Side-chain changes in a minibinder against a DUF4440 protein

The target is a DUF4440 domain-containing protein from Rhabditomorpha.

Target sequence: MKSSVLLNRGPKHQTRKSILKLQLIRMSLTNQEAQQKLEPFVNDYVEKLNSGDINYMNNFYHKESVMVEQGKSCLYGKEAIVESLRQMMTECGKTTMQISNSQYQGVGDFIHIETDFVFQTEKSGDLKGHYLQIWRKDGDGYTIYHDEYQMI

Starting minibinder sequence: MERHIRAFREFKEAVKSGEYSDEELLALLQRIMEENGVKEPSEIFKAMSELAGEGLSAGEVDRISRILALYIFVEVARRQ

The predicted pose of the binder on its target:
């Protein structure tokens, strides 16, 4: 197939960098601006998760949100995502999340955060990973529209 | 067949073919969504979840997720 849609058949590594670079150059927020806008909501998320108020976690997710465990599974919708958090807390017991090395980027109404995390759990020890979240502006705040993670 | 399931299956077949770069898959995704009347990339994730990742390897799930995340961040946000 030789349609115009296939004109860009360059090396995989170079093509990926080109797509990200070109489109991020058209972003509307500096990384510092993105962090200042989103970080209060990320901090609130961590605080509420650590309080154990799992029902409250619905408020952080967009109705159409998804959660992806890299290489494994995909959950669609805020209800399925919050139920997954509840099941984790049941299996792992009291769990305290810490994040580090957070990096923010923003385009329009969307802010991307990448960060390392640790769940310190009562029953399962420390569970470490990295997550990428895309938060979407929603009224005066932001909700998670895409949540993707990998356990290390 | 519902639009989001048809779109997912078309995109899944493109990924499974192994014929396309990530850039080509991003462009194909946009076309597939438009042709099937799918407005949000989350609807593709909805289909993938409902079908339990039918016929996808772990690497293919990762690649689909990566392309959809790129599409959200670049294409949907750009249209704002």
């Amino acid at each position: 197939m030789k349609s115009s849609v296939l004109l860009n058949r360059g090396p995989k590594h170079q093509t990926r960098k080109s797509i990200l670079k070109l489109q991020l150059i058209r972003m509307s927020l500096t990384n510092q601006e993105a962090q200042q806008k989103l970080e209060p909501f990320v901090n609130d998320y961590v605080e509420k998760l650590n309080s154990g108020d799992i029902n409250y976690m619905n408020n952080f997710y967009h109705k159409e949100s998804v959660m992806v465990e890299q290489g494994k599974s995909c959950l669609y919708g805020k209800e399925a995502i919050v139920e997954s958090l509840r099941q984790m807390m049941t299996e792992c017991g009291k769990t305290t999340m810490q994040i580090s090395n957070s990096q923010y980027q923003g385009v329009g109404d969307f802010i991307h955060i990448e960060t390392d995390f640790v769940f310190q759990t009562e029953k399962s020890g420390d569970l470490k990973g990295h997550y990428l979240q895309i938060w979407r502006k929603d009224g005066d705040g932001y909700t998670i529209y895409h949540d993707e993670y990998q356990m290390i | 067949m519902e639009r989001h399931i048809r779109a997912f299956r078309e995109f899944k077949e493109a990924v499974k073919s192994g014929e396309y770069s990530d850039e080509e898959l991003l462009a194909l995704l946009q076309r597939i969504m438009e042709e099937n009347g799918v407005k949000e990339p989350s609807e593709i994730f909805k289909a993938m979840s409902e079908l339990a990742g039918e016929g996808l390897s772990a690497g293919e799930v990762d690649r689909i997720s990566r392309i959809l995340a790129l599409y959200i961040f670049v294409e949907v946000a750009r249209r704002q």

Every structure and every shift in binding described here is a computational prediction, and none has been checked by experiment.

The binder variant p.Arg31Pro/p.Glu40Asp/p.Glu75Arg is predicted to weaken binding relative to the starting design, which remains the incumbent, or best design so far. The binder's loop residue Glu40 forms a salt bridge with target Arg136 and a hydrogen bond with target Tyr145, while its helical Arg31 and Glu75 have no stable partners. The variant cannot be placed reliably. Aspartate may be too short, or proline may disrupt helix 2, but the effects cannot be separated.

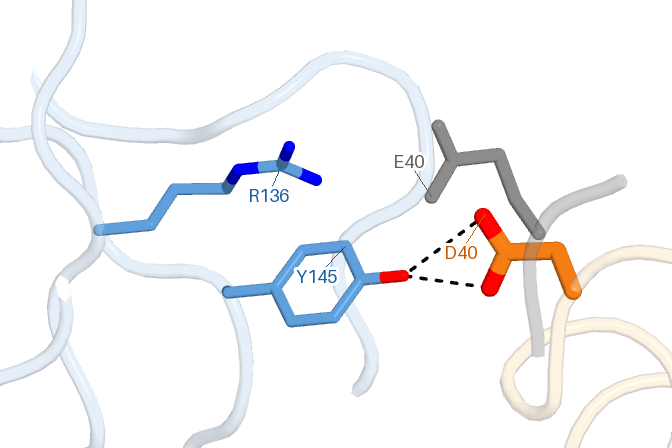
The p.Glu40Asp change, with the old side chain gray, the new one orange, and target Arg136 and Tyr145 blue. Dashes in these pictures mark polar contacts in a single prediction; the discussion ignores those that don't recur across predictions.

With p.Glu40Ala, the design is less likely to bind, by the model. No dependable complex emerges, but alanine can make neither of glutamate's polar bonds, which suggests that they help anchor the loop.

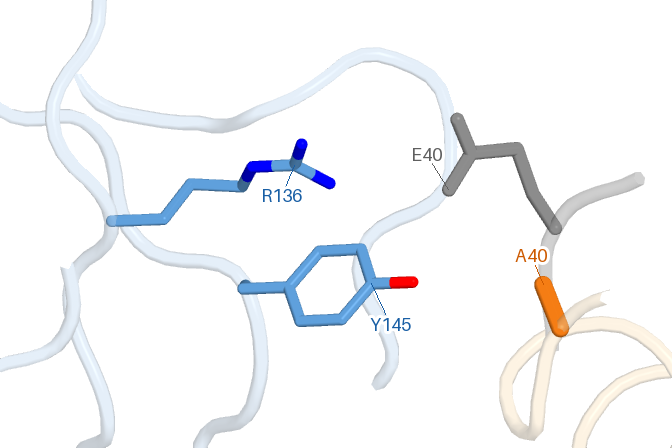
The p.Glu40Ala change beside target Arg136 and Tyr145.

The change p.Glu23Leu, in helix 2, is predicted to diminish binding. Binder Glu23 has no lasting contact in the incumbent and the variant's placement is uncertain, so the contacts do not explain this result.

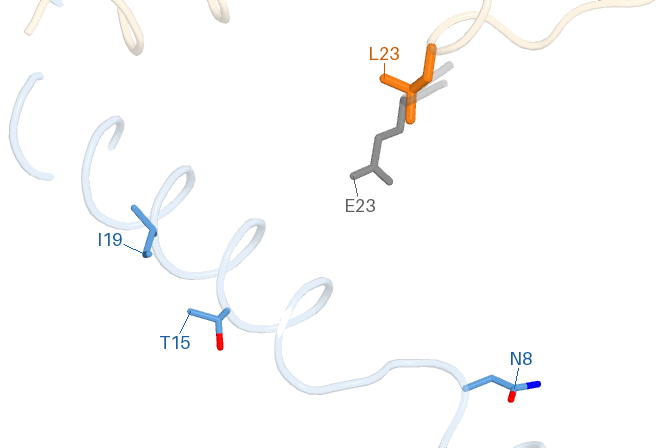
The p.Glu23Leu change with target Asn8, Thr15 and Ile19.

In helix 4, p.Arg66Lys leaves predicted binding about the same. Arginine has no consistent partner, and lysine, also positive, only grazes target Glu148. The binder shifts, its Ser42 and Phe45 gaining contact with target Tyr145 while Phe45 leaves target Val68 and Cys74. These effects may cancel, and the incumbent stays.

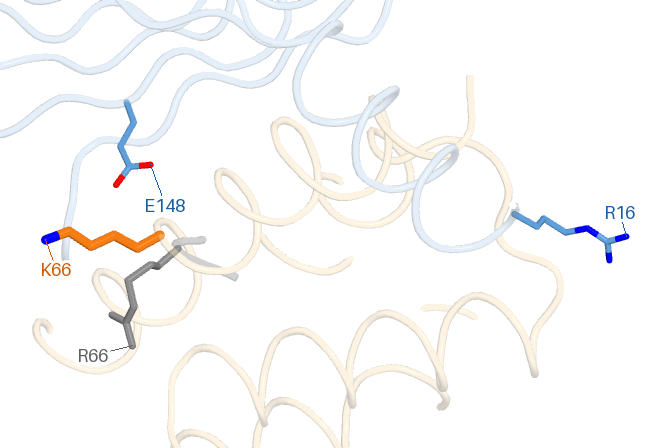
The p.Arg66Lys change with target Arg16 and Glu148.

The modelled interaction gets weaker with p.Lys46Glu, in helix 3. Lysine lies against target Tyr76, and the variant finds no convincing position. A long, positive side chain probably suits that aromatic ring better than a shorter, negative one.

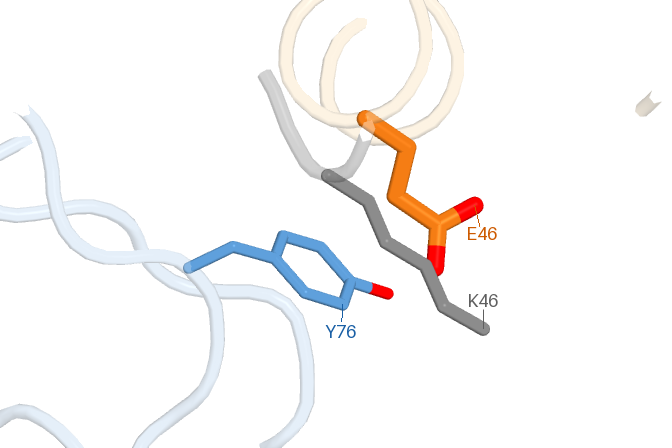
The p.Lys46Glu change beside target Tyr76.

The change p.Ile72Val is predicted to weaken binding. From helix 4, isoleucine nestles among target Phe110, Ile134, Tyr145 and His146. Valine is one carbon smaller and may underfill this largely hydrophobic patch, though there is no trustworthy structure to confirm it.

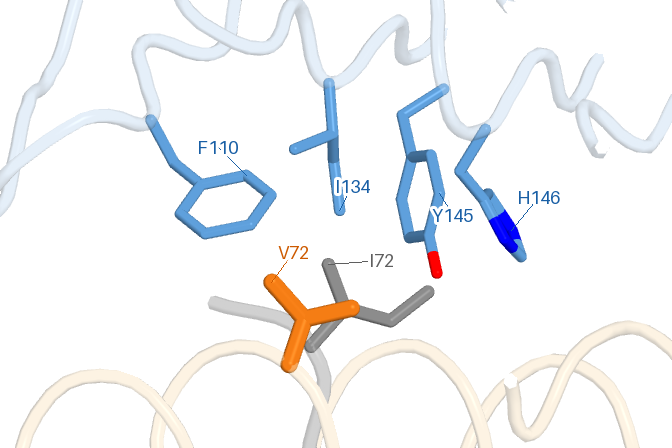
The p.Ile72Val change with target Phe110, Ile134, Tyr145 and His146.

By the model, p.Asp62Tyr makes binding less likely. Asp62, in binder helix 4, rests on target Gln70 and hydrogen-bonds to the backbone of target Gly71. The variant's arrangement is unresolved, but a bulky ring may fit poorly against this loop.

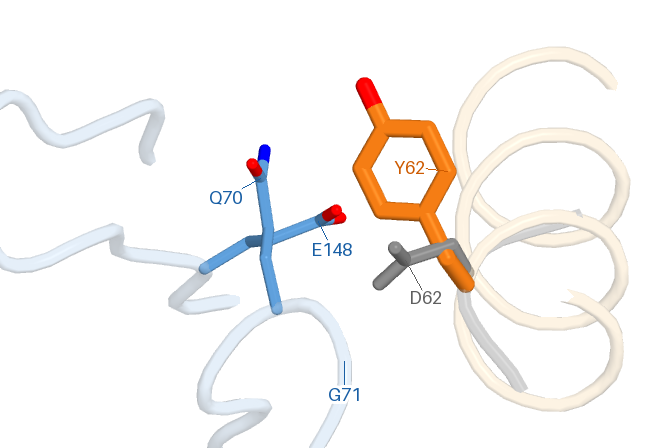
The p.Asp62Tyr variant laid onto the earlier pose, with target Gln70, Gly71 and Glu148.

Predicted binding is essentially unchanged by p.Phe45Tyr/p.Lys46Arg. Phe45, in binder helix 3, covers target Val66, Val68, Cys74 and His146. In a shifted pose, tyrosine exchanges Val68 and Cys74 for target Tyr76 and Tyr145 and hydrogen-bonds to His146, which binder Ile72 no longer touches. Arginine keeps lysine's contact with target Tyr76. This looks like an even trade, and the pair is not adopted.

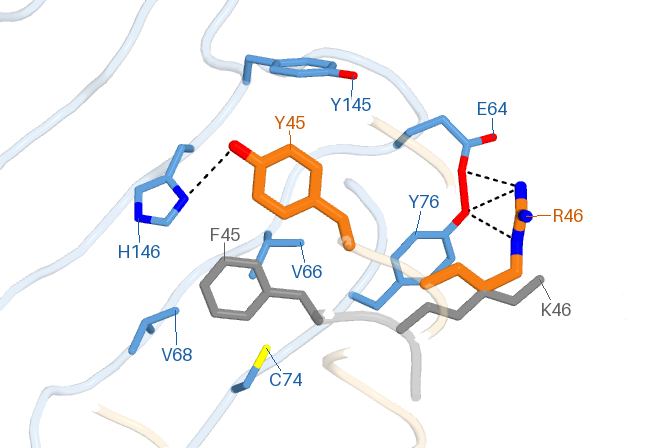
The p.Phe45Tyr/p.Lys46Arg changes with target Val66, Val68, Cys74, Tyr76, Tyr145 and His146.

The pair p.Phe45Trp/p.Ala77Leu is predicted to diminish binding. Both enlarge side chains already at the interface, with Ala77 of binder helix 4 lying against target Val107 and Phe110. Crowding at either site is plausible, but the variant has no reliable pose to show it.

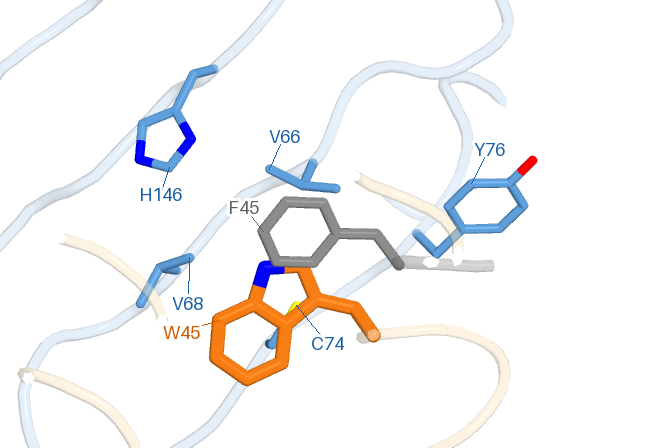
The p.Phe45Trp change with target Val66, Val68, Cys74, Tyr76 and His146.

The change p.Val61Phe is predicted to strengthen binding greatly. Valine, in helix 4, makes no sustained contact, whereas phenylalanine reaches target Val68, Gly71, Lys72 and Ser73. The ring probably buries surface on these two strands and their connecting loop that valine is too short to cover. This variant becomes the incumbent.

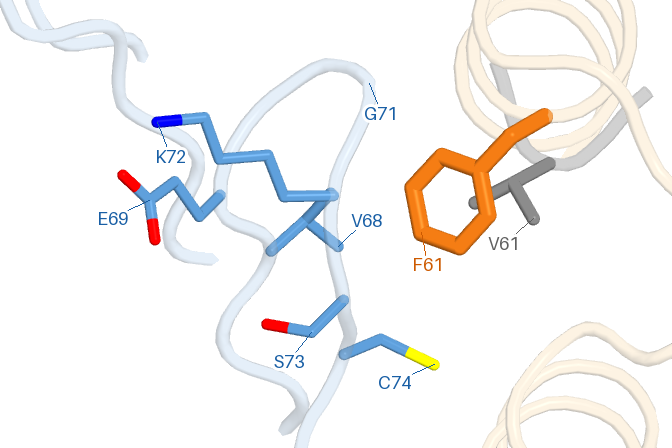
The p.Val61Phe change with target Val68, Gly71, Lys72 and Ser73.

With p.Leu28Lys/p.Phe73Leu, the modelled interaction gets much stronger. Binder position 28, in helix 2, has no stable contact before or after. At position 73, in helix 4, leucine keeps target His112 and Ile134, gives up Val107 and Phe110, and adds Ile25. The binder also resettles, bringing its Asp22 into a salt bridge with target Lys21 and its Glu23 against target Leu24. The smaller side chain may let helix 2 engage, although neither change is tested alone. Both pass into the new incumbent.

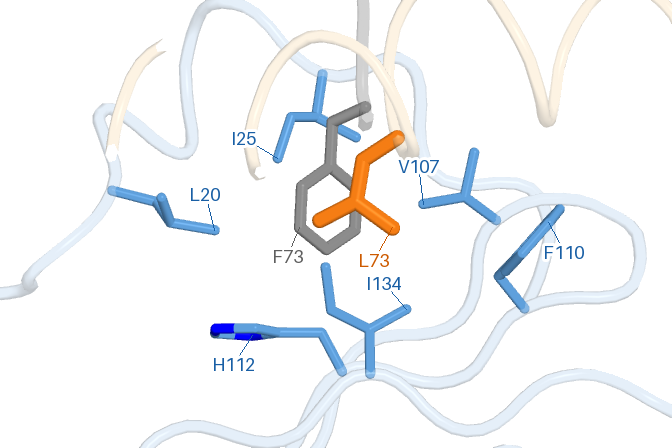
The p.Phe73Leu change with target Ile25, Val107, Phe110, His112 and Ile134.

The variant p.Phe45Tyr/p.Ile72Glu is far less likely to bind, by the model. Tyrosine retains phenylalanine's partners, but glutamate loses target Phe110 and Ile134, keeping only Tyr145. The binder moves, breaking its Asp22 and Glu23 contacts and bringing its Arg79 near the like charge of target Arg136. A carboxylate on a hydrophobic patch seems the likelier cause.

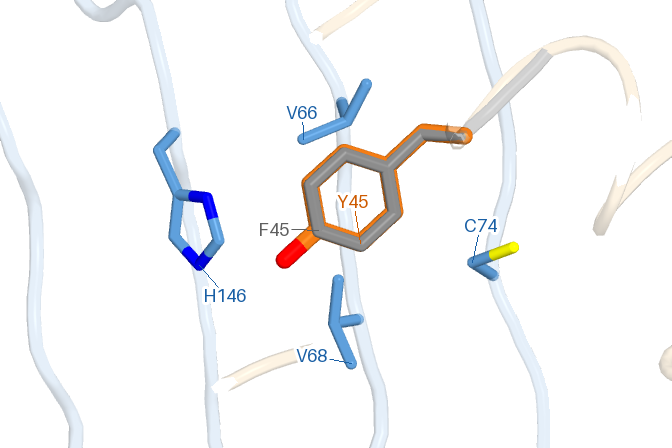
The p.Phe45Tyr change with target Val66, Val68, Cys74 and His146, the old binder laid onto the new pose.

Combining p.Phe45Lys/p.Ile72Leu is predicted to weaken binding sharply. Lysine hydrogen-bonds to the backbone of target Tyr145 but keeps only Val66 of the ring's partners, and leucine loses target Ile134. As the pose shifts, binder Ser49 gains contact with target Tyr76 while binder Asp22 and Glu23 disengage. The new polar bonds apparently cannot repay the lost packing.

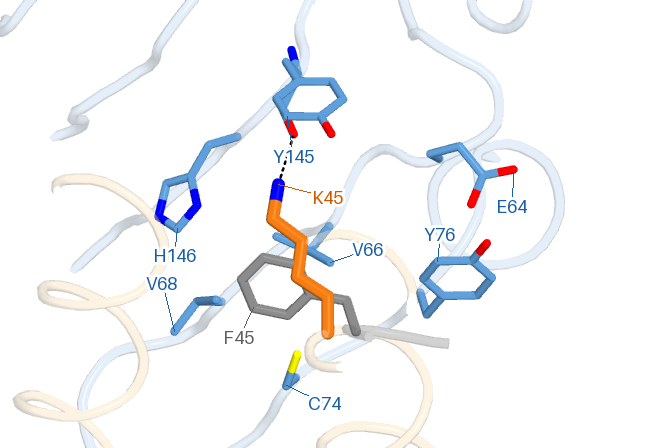
The p.Phe45Lys change with target Val66, Val68, Cys74, Tyr145 and His146.

For p.Phe61Met/p.Asp62Asn/p.Leu70Met, all in helix 4, the modelled interaction gets weaker. Binder Met61 keeps target Gly71 and Lys72 but loses Val68 and Ser73. Asparagine removes a charge close to target Glu148, yet only brushes Gln70 and Gly71. Binder Met70 gives up leucine's hold on target Leu20, Lys21 and Ile25. The shifted binder also loses its helix 2 contacts, and gains elsewhere seem insufficient to compensate.

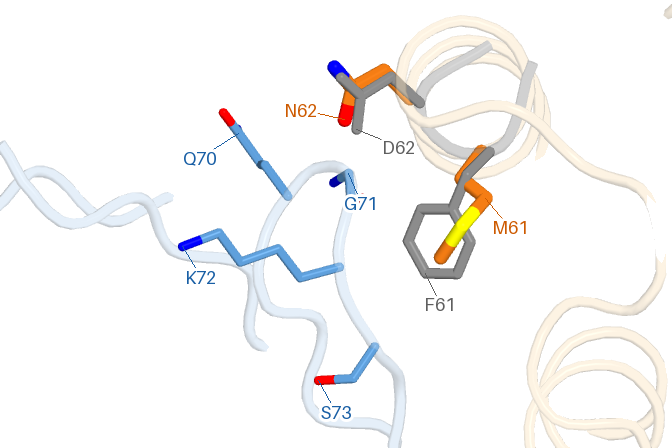
The p.Phe61Met/p.Asp62Asn changes with target Gln70, Gly71, Lys72 and Ser73, the old binder laid onto the new pose.

The set p.Glu23Val/p.Arg66Ile/p.Leu73Ile is predicted to diminish binding greatly. Valine loses target Leu24, and binder position 66 trades packing on target Ile19 for a glancing contact with Arg16. Binder Ile73 meets target Val107 instead of Ile25, His112 and Ile134, and the salt bridge to target Lys21 disappears as the pose shifts. Isoleucine branches nearer the backbone than leucine and may fit differently, but any of the three changes could contribute.

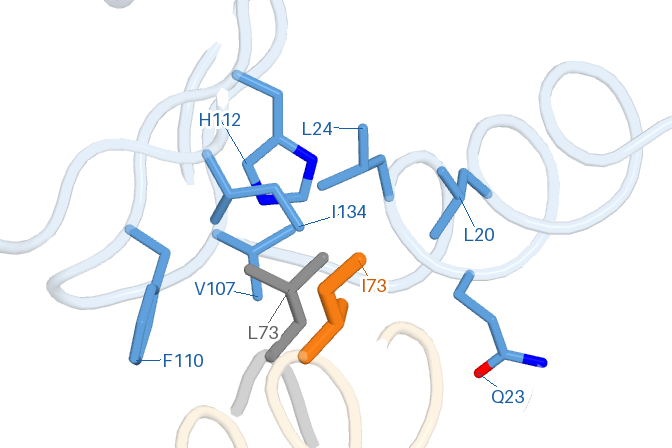
The p.Leu73Ile change with target Val107, Phe110, His112 and Ile134.

By the model, p.Lys46Leu/p.Phe61Gln/p.Ala69Phe is much less likely to bind. It yields no credible complex, so only the old contacts offer clues. The changes remove the positive charge beside target Tyr76, take away the ring at binder position 61, and add bulk where alanine in helix 4 meets target Leu20 and His146. Each could be costly.

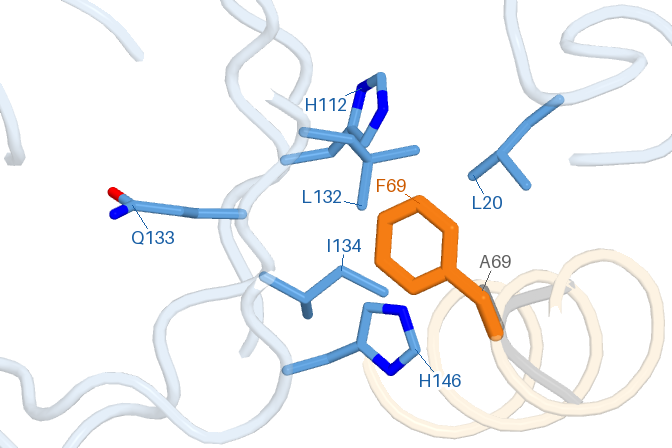
The p.Ala69Phe change with target Leu20, His112, Ile134 and His146, the variant laid onto the earlier pose.

Applied to the present incumbent, p.Glu23Leu is predicted to weaken binding greatly. Glutamate now rests on target Leu24, but leucine, though hydrophobic, does not keep that contact. Binder Asp22 also loses target Lys21, and binder Arg66 loses target Ile19, suggesting that Glu23 helps hold this whole target segment alongside the binder.

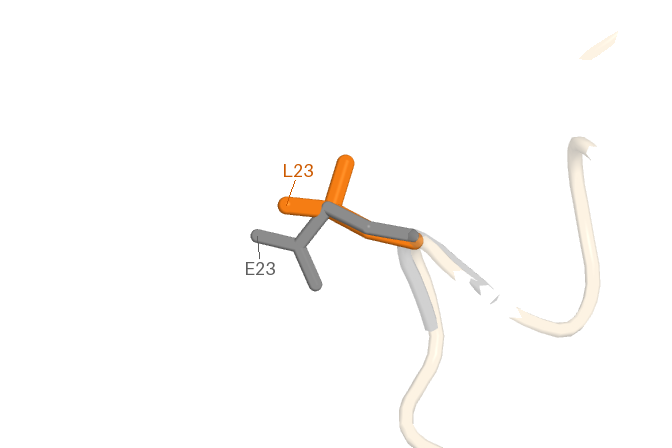
The p.Glu23Leu change, with the old binder laid onto the new pose and no target residue near enough to draw.

The variant p.Lys46Arg/p.Ser65Thr/p.Val76Ala is predicted to boost binding. Arginine stays on target Tyr76. In helix 4, threonine replaces serine's hydrogen bond to target Glu148 with packing on target Val68, and alanine touches target Val107 as well as valine's partner Phe110. Binder Met48, Phe61 and Ala77 lose target Cys74, Val68 and Val107, respectively. Threonine's extra methyl group or a closer approach at alanine may outweigh those losses, but neither is isolated. All three changes join the incumbent.

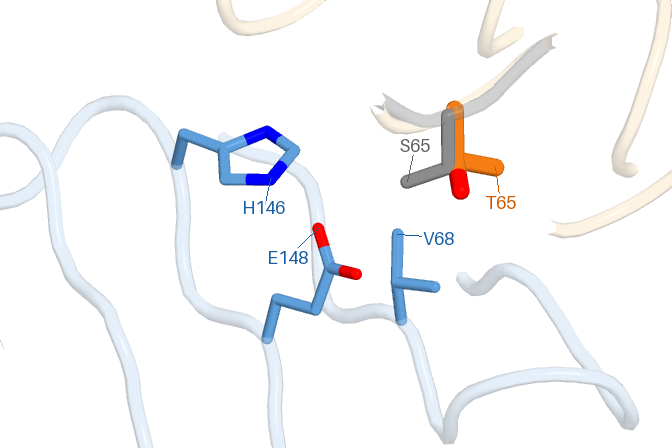
The p.Ser65Thr change with target Val68, His146 and Glu148.

With p.Ala76Gln, the modelled interaction gets weaker. Glutamine keeps target Phe110 but touches Gly108 in place of Val107. A long polar side chain probably suits this nonpolar spot less well, and alanine stays.

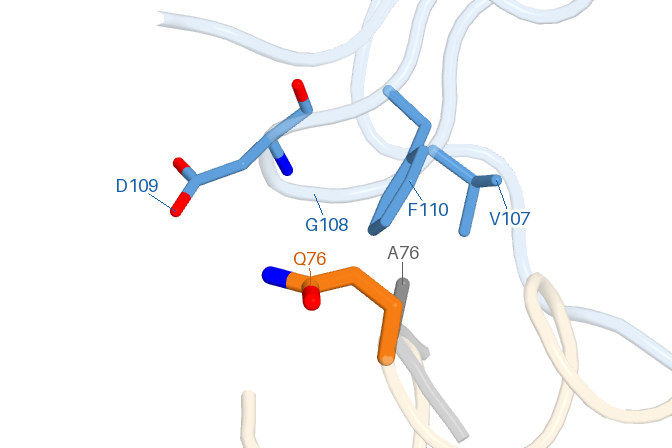
The p.Ala76Gln change with target Val107, Gly108, Asp109 and Phe110.

The best design overall carries p.Leu28Lys/p.Lys46Arg/p.Val61Phe/p.Ser65Thr/p.Phe73Leu/p.Val76Ala and is predicted to bind far more strongly than the start.

Final sequence: MERHIRAFREFKEAVKSGEYSDEELLAKLQRIMEENGVKEPSEIFRAMSELAGEGLSAGEFDRITRILALYILVEAARRQ

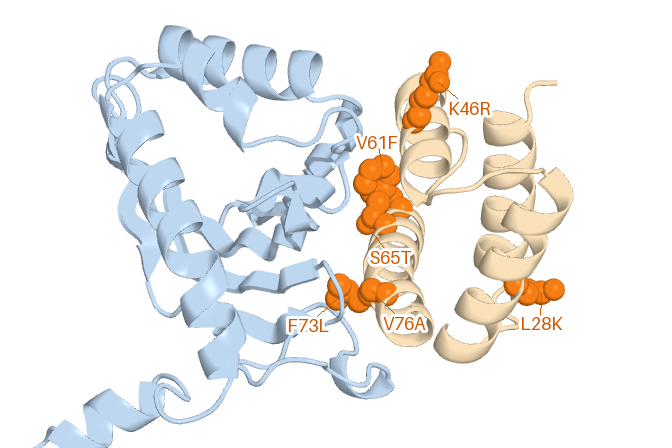
The final complex, with the target pale blue, the binder pale orange and side chains that differ from the start as orange spheres.

The predictions favor a binder whose helices 3 and 4 cover the target's strands with well-fitted hydrophobic side chains. Binder Phe61 has the clearest individual support, and isoleucine is preferred at 72. Position 45 appears to suit phenylalanine, with tyrosine tolerated in one pairing. Leu70, Leu73, Thr65 and alanines at 69 and 76 complete the favored binder surface, though their evidence comes mostly from combined changes.

Around that core, the predictions favor binder Glu40 near target Tyr145, lysine or arginine at 46 against target Tyr76, binder Asp62 at the backbone of target Gly71, and binder Asp22 and Glu23 beside target Lys21 and Leu24. They argue against alanine at binder position 40, glutamate at 46, leucine at 23, tyrosine at 62, valine at 72 and glutamine at 76. Less directly, they also discourage charge at 45 or 72 and large additions of bulk at 45, 69 or 77.